The target is a carbohydrate-binding module family 20 domain-containing protein from Kitasatospora cineracea, possibly a single domain of it, with the sequence: MSSAPRRGDTAAAGTISPIDERWNVSDGAPAAAAFHATATTAYGQNPYLAGNLAELGGWDPAKAVPLTTGSGSYPVWSAGLQLPAGTPIAYEYLLKNPDGTVIWESGDNRTATTPPTGTFTADDTWR

The starting binder is a 123-residue nanobody (VHH): QVQLQESGGGLVQAGGSLRLSCTTSGLTLSYYVASWFRQAPGEEREFVGAISTSGGLTDYADSVKGRFTISRDNAKNTFYLQMNSLKTEDTAVYYCAANLDFRRPRSEKGAYWGQGTQVTVSS

Here is the predicted structure of the unmutated complex.
């Protein structure tokens, strides 16, 4: 008996997993997620993304996802993540000041549901 | 369908302890902020406490700080309220709740709710 195949090719011990199920069903792979936030920042301020999921830091500002920008993209700040597919999320942006204080954006949580397949994209403006 | 069910309520003497449980189904609890509220007869429902999705952050009403502790076991889709040093003014129906928002941990907006469990503290 051969070892498990590399992908879903494995002829498992005794039976092969139904091939049509593996070929026809998404593996539940995480959805790619791209977050873009337009924010003007003061010197030394850095924007972050926080939200309900562990991948979004579980609402803990210390675990928030850093956003990045460059000279050709500013004032748009971005992060790319893998998030669970088909999943309701709530998130907000925050700024971390040089003195360690945190400023959260105003308003209610931003909400979305990640797609079952494909890419989630958010194009937001700091409020 | 999402369901939350409280258990562990009952009659207890002042100074005693109770542990409430909230068992959830139809949601993945690790995506949700977990909270407890209570309502005494003739009063509006009041916030008791909330715990973040990971369990690293908590918020408690002043009236219960130091006496009540919220915890969660995401693997069991269950969260808890340990109530110590109970007082007669803690008598209420206790509700568990789940929502996505810890920025406003006392908010009831968008929450799923349990049916409530009675806690009665006698002298």
């Amino acid at each position: 008996m051969s070892s498990a195949p590399r992908r879903g090719d494995t002829a498992a011990a005794g039976t092969i997993s139904p091939i049509d199920e593996r070929w026809n069903v998404s593996d539940g792979a995480p959805a790619a997620a791209a977050f873009h936030a337009t924010a003007t920042t003061a010197y030394g301020q850095n924007p972050y993304l926080a939200g309900n999921l562990a991948e979004l830091g579980g609402w803990d500002p210390a675990k928030a996802v850093p956003l990045t920008t460059g000279s050709g993209s500013y004032p748009v700040w971005s992060a790319g993540l893998q998030l669970p597919a088909g999943t309701p999320i709530a998130y907000e942006y925050l700024l971390k000041n040089p003195d360690g204080t945190v400023i959260w954006e105003s308003g209610d949580n931003r909400t979305a549901t990640t797609p079952p397949t494909g890419t989630f994209t958010a194009d937001d403006t700091w409020r | 369908q999402v369901q939350l069910q409280e258990s562990g309520g009952g009659l207890v003497q002042a100074g005693g302890s109770l542990r409430l449980s909230c068992t959830t189904s139809g949601l993945t609890l690790s995506y949700y902020v977990a909270s407890w509220f209570r309502q005494a007869p003739g009063e509006e429902r009041e916030f008791v406490g909330a715990i973040s999705t990971s369990g690293g952050l908590t918020d408690y009403a002043d009236s219960v700080k130091g006496r009540f502790t919220i915890s969660r076991d995401n693997a069991k889709n269950t969260f808890y309220l340990q109530m110590n040093s109970l007082k007669t003014e803690d008598t209420a129906v206790y509700y568990c709740a789940a929502n996505l928002d810890f920025r406003r941990p006392r908010s009831e907006k968008g929450a799923y709710w349990g049916q409530g469990t009675q806690v009665t503290v006698s002298s």

Residues are numbered sequentially along each chain, not by an antibody scheme. All structures and effects on binding are computed with a model, not measured.

The site on the target combines strand residues, including P84, T87, A90, E92 and W104, with loop residues in the stretches N52 to P61 and E105 to N109. The binder's Y31, in CDR1, and its T53 and L57, in CDR2, lie mostly against the first stretch. Its CDR3 runs across the target's W59 and A90 to the acidic E92 and D108. Each mutant is built on, and compared with, the best design so far, called the template.

## Mutant 1: position 53

There is reason to expect that T to Y at position 53 makes binding to the target much weaker. In the template, this CDR2 threonine forms a hydrogen bond with the backbone of the target's N52. The mutant cannot be placed on the target with confidence, so its contacts are unknown. Tyrosine keeps a hydroxyl but carries it at the far end of a ring, which probably breaks the short-range bond and crowds the loop.

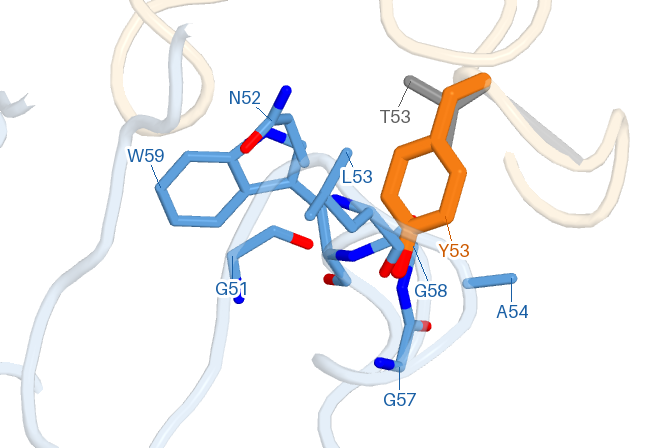
T to Y at binder position 53, overlaid on the template's pose near the target's N52, L53 and G58, with the old side chain gray, the new one orange and target residues blue. Throughout, dashed lines are the polar contacts of just the one model drawn; the discussion ignores those that don't recur across predictions.

## Mutant 2: position 100

For the binder carrying L to F at position 100, the predicted association with the target is strongly disfavored relative to the template. L100, in CDR3, rests against the target's A90 and makes a backbone hydrogen bond to its W59. No reliable complex emerges for the mutant. Both side chains are hydrophobic, so shape is the likelier cause: a rigid ring may not fit where leucine does, and could pull the backbone out of bonding range.

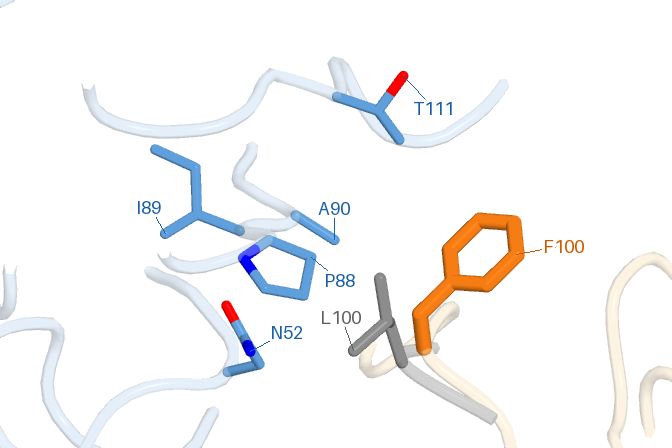
L to F at binder position 100, overlaid on the template's pose beside the target's N52, P88 and A90.

## Mutant 3: positions 31, 57, 100 and 104

For Y to F at position 31, L to T at 57, L to V at 100 and R to E at 104 together, the model expects binding to fall sharply. In the template, Y31 lies against the target's L53, P84 and T87 and bonds through its backbone to N52, while L57 touches the target's D60. The binder's R104 forms a salt bridge with the target's E92 and a hydrogen bond to the backbone of G107.

The mutant's placement is uncertain. A glutamate facing the target's E92 would turn attraction into repulsion, but the lost hydroxyl at 31 and the shorter side chains at 57 and 100 may also contribute.

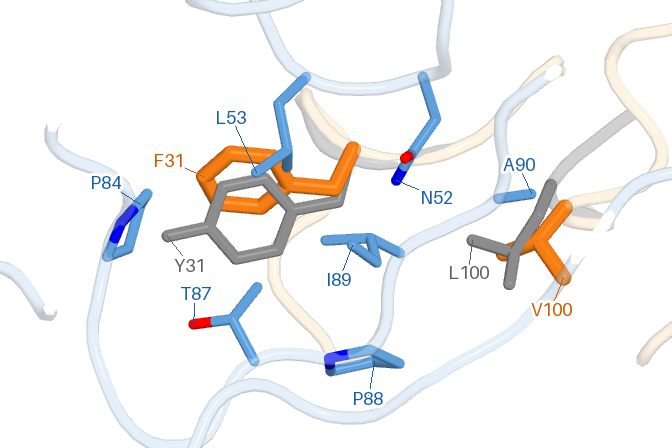
Y to F at binder position 31 and L to V at 100, overlaid on the template's pose near the target's L53, P84, T87 and A90.

## Mutant 4: positions 30, 57, 101 and 104

Once S to L at position 30, L to K at 57, D to N at 101 and R to K at 104 are made, the modelled interaction with the target is severely undermined. The template's S30 only grazes the target's N52, and its D101 sits against the target's N109. The mutant yields no dependable binding geometry. Lysine at 104 keeps the charge but lacks arginine's branched tip, which can engage the target's E92 and G107 at once. That is a plausible cost, though it cannot be separated from the other substitutions.

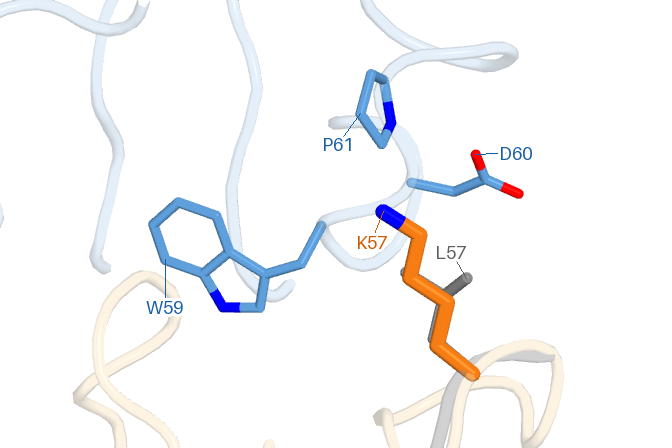
L to K at binder position 57, overlaid on the template's pose next to the target's W59, D60 and P61.

## Mutant 5: positions 31, 100, 101 and 103

Applied to this binder, the combination of Y to N at position 31, L to I at 100, D to S at 101 and R to G at 103 is predicted to be highly detrimental to binding. The template's R103 lies along the target's W59, E92 and W104 and pairs its charge with E92. Glycine can do neither, and asparagine at 31 gives up the aromatic surface that covers the target's L53, P84 and T87. The model finds no convincing arrangement, and the loss cannot be assigned to one position.

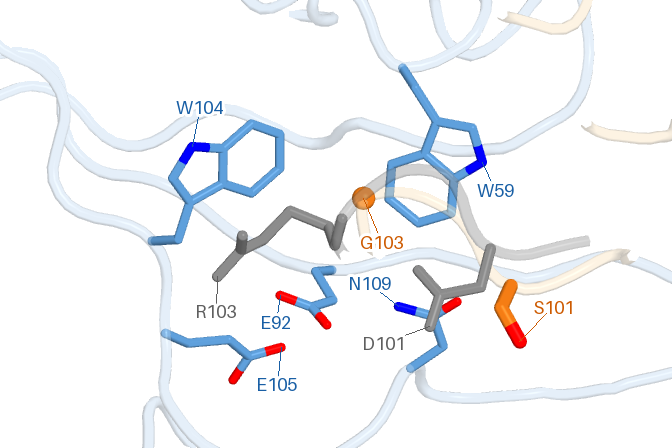
R to G at binder position 103 and D to S at 101, overlaid on the template's pose near the target's W59, E92, W104 and N109.

## Mutant 6: positions 52, 57, 100 and 102

There is reason to expect that S to G at position 52, L to V at 57, L to V at 100 and F to D at 102 together make binding far weaker. In the template, S52 just brushes the target's G58, and F102 packs against the target's W59. The mutant's orientation is unresolved. Aspartate at 102 would put a charge against a tryptophan ring while valine at 100 offers less reach toward the target's A90, though neither effect is isolated here.

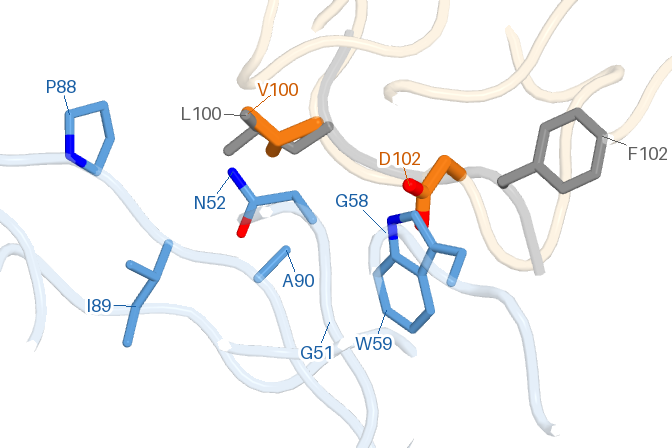
L to V at binder position 100 and F to D at 102, overlaid on the template's pose near the target's N52, W59 and A90.

## Mutant 7: position 102

For the binder carrying only F to L at position 102, the computed association is heavily disfavored relative to the template. The phenylalanine's contact with the target's W59 gives way to a complex too uncertain to describe. Since leucine is also hydrophobic, this result suggests that the tryptophan needs a broad, flat aromatic partner, which the aspartate of mutant 6 also fails to supply.

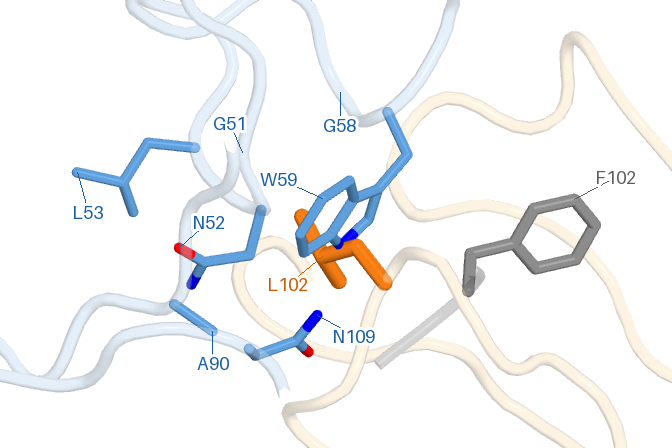
F to L at binder position 102, overlaid on the template's pose beside the target's N52, G58 and W59.

## Mutant 8: positions 57, 99, 109 and 112

For L to V at position 57, N to G at 99, K to P at 109 and Y to R at 112 together, the model expects binding to rise. The binder shifts on the target. V57 keeps the contact with the target's D60, and position 99 makes no stable contact before or after. Proline at 109 gives up the lysine's salt bridge with the target's D108, while R112 reaches the target's I16 and W23, where the tyrosine had no lasting partner. The binder's T53 and S54 now touch the target's G58, with S54 adding a hydrogen bond between backbones.

Glycine and proline may reshape CDR3, but no single substitution can be credited. All four are carried forward in the new template.

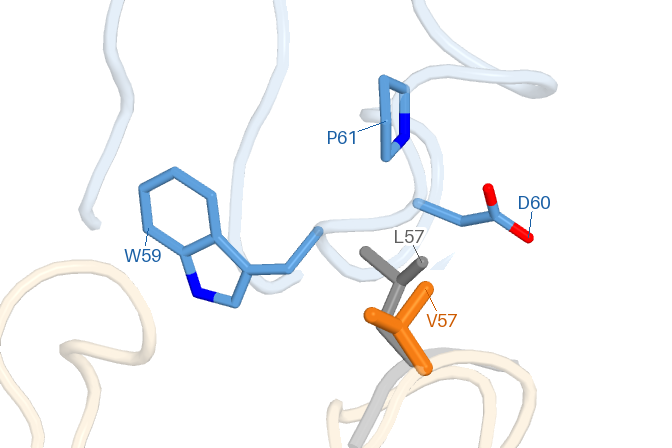
L to V at binder position 57, with the previous binder overlaid on the new pose, beside the target's W59, D60 and P61.

## Mutant 9: position 54

Once S to Q at position 54 is made, the predicted interaction with the target is strengthened. This CDR2 residue trades its packing and backbone bond with the target's G58 for packing against the target's A54. The pose moves, and the binder's Y31 and T53 lose touch with the target's P84 and G58, respectively. The longer, flexible glutamine may seat the loop better, although the contacts alone do not explain the gain. Q54 joins the template.

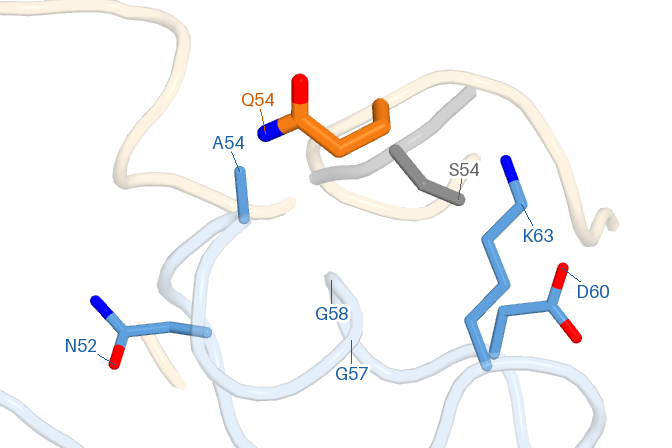
S to Q at binder position 54, near the target's N52, A54 and G58.

## Mutant 10: position 100

Applied to this template, L to N at position 100 is predicted to be very detrimental to binding. L100 now lies against the target's N52 as well as A90, and retains its backbone bond to W59. The mutant has no well-defined position on the target. Asparagine is close to leucine in size but polar, and burying its amide beside an alanine is probably costly. Taken with mutant 2, this points to a need for both nonpolar character and a particular shape.

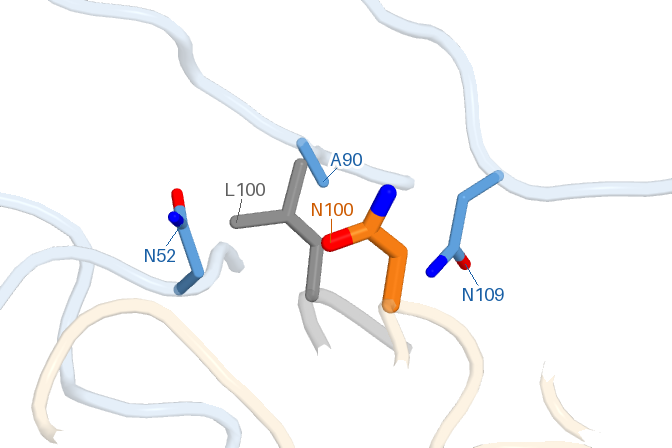
L to N at binder position 100, among the target's N52, A90 and N109.

## Mutant 11: positions 31, 53, 100 and 104

There is reason to expect that Y to M at position 31, T to N at 53, L to Y at 100 and R to H at 104 jointly make binding much weaker. The template's Y31, T53 and L100 all meet the target's N52, and its R104 now forms salt bridges with both E92 and D108 on the target. The modelled complex of the mutant is unreliable. Histidine is shorter than arginine and mostly uncharged, and tyrosine at 100 resembles the ring of mutant 2. Either could contribute, as could the changes at 31 and 53.

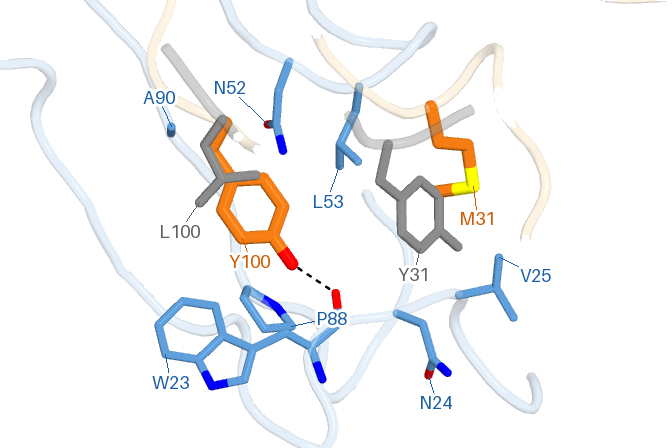
L to Y at binder position 100 and Y to M at 31, near the target's W23, N52, L53 and A90.

## Mutant 12: position 105

For the binder carrying P to V at position 105, the predicted association is favored over the template. Neither residue is in sustained contact with the target, but the pose adjusts and the binder's neighboring R104 gains a hydrogen bond to the target's N109. The effect is probably indirect: removing proline's backbone constraint may let CDR3 present the arginine better. V105 is retained in the template.

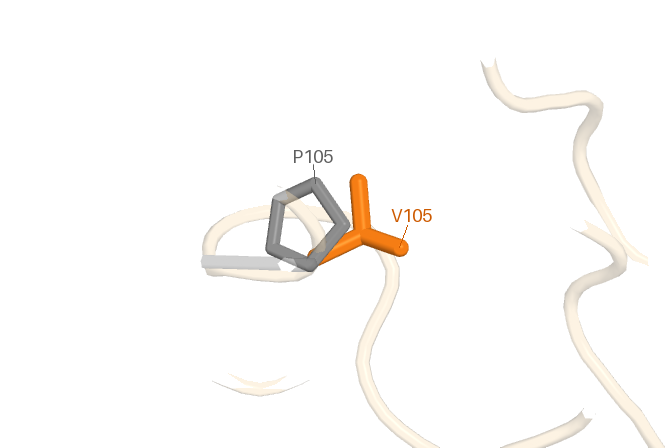
P to V at binder position 105, with no target residue close enough to be drawn.

## Mutant 13: position 54

For Q to Y at position 54, the model expects binding to fall. Tyrosine touches the target's A54 just as glutamine does, though the binder shifts, so the contacts offer no clear explanation. The rigid ring may adapt less well to this loop surface. The template keeps Q54.

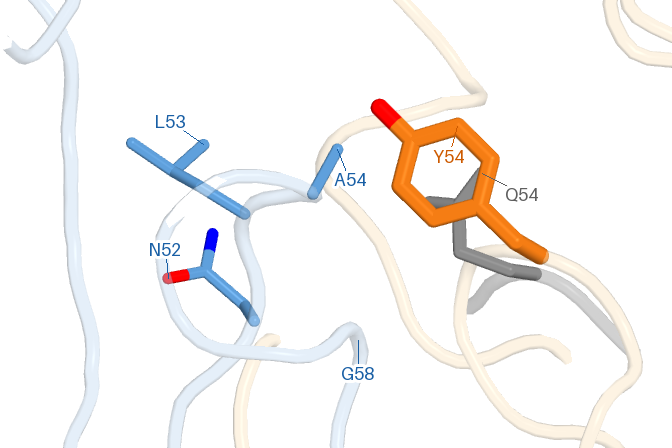
Q to Y at binder position 54, beside the target's N52, L53, A54 and G58.

## Mutant 14: position 57

Once V to Y at position 57 is made, the computed interaction is greatly undermined. Valine sits against the target's D60, whereas tyrosine contacts P61 instead and the pose changes. Aromatic rings often pack well on proline, but here the extra bulk may displace CDR2 from the target's loop. V57 stays.

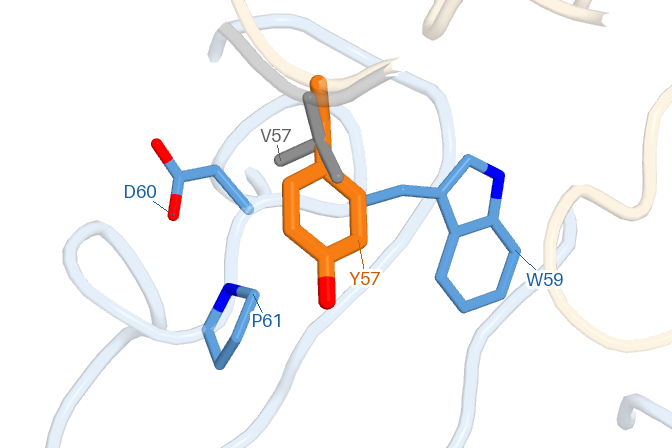
V to Y at binder position 57, next to the target's W59, D60 and P61.

## Mutant 15: position 103

Applied to this template, R to N at position 103 is predicted to be strongly detrimental to binding. Arginine packs against the target's E92 and W104 and forms a salt bridge with E92. In a shifted pose, asparagine still touches that tryptophan but offers E92 only a neutral hydrogen bond. Keeping the same partners appears insufficient without arginine's charge and length, consistent with mutant 5, which includes glycine here. R103 is kept.

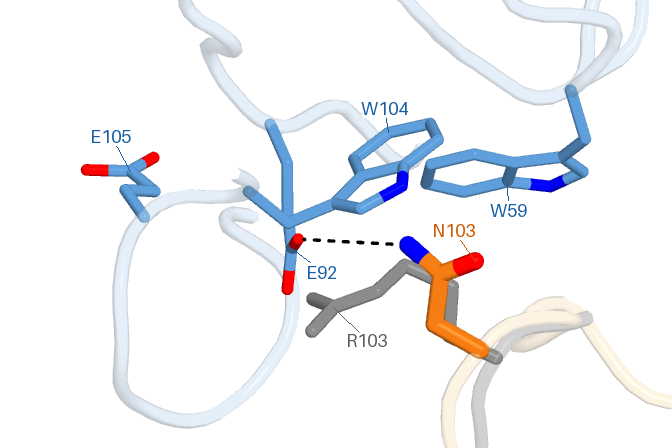
R to N at binder position 103, near the target's W59, E92 and W104.

## Final design

The best design is mutant 12, which is predicted to bind far better than the starting nanobody and has a confidently modelled interface: QVQLQESGGGLVQAGGSLRLSCTTSGLTLSYYVASWFRQAPGEEREFVGAISTQGGVTDYADSVKGRFTISRDNAKNTFYLQMNSLKTEDTAVYYCAAGLDFRRVRSEPGARWGQGTQVTVSS

It carries S to Q at position 54, L to V at 57, N to G at 99, P to V at 105, K to P at 109 and Y to R at 112.

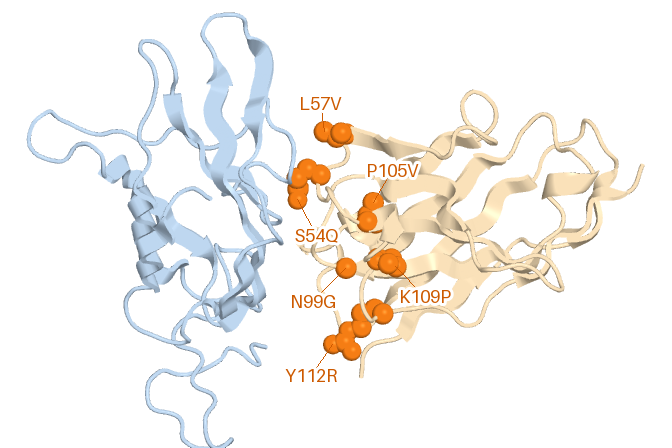
The whole final complex, with the target pale blue, the binder pale orange and the side chains that differ from the start as orange spheres.

## What the target favors

The predictions favor a CDR3 with leucine at 100 against the target's A90, an aromatic ring at 102 against its W59, and arginine at 103 against its E92 and W104. The binder's R104 links the target's E92, G107, D108 and N109, its D101 bonds to N109, and its Y31 covers the target's L53, P84 and T87. These three look worth keeping, although they are only ever changed in combination.

In CDR2, the model prefers a small hydrogen-bonding residue at 53 for the target's N52 backbone, glutamine at 54 against A54, and a compact aliphatic residue at 57 against D60. It disfavors tyrosine at any of those positions, a ring or polar group at 100, and loss of the ring at 102 or the charge at 103. The predicted gains come from leaving the central side chains intact and changing those around them, including position 105, which has no steady contact with the target.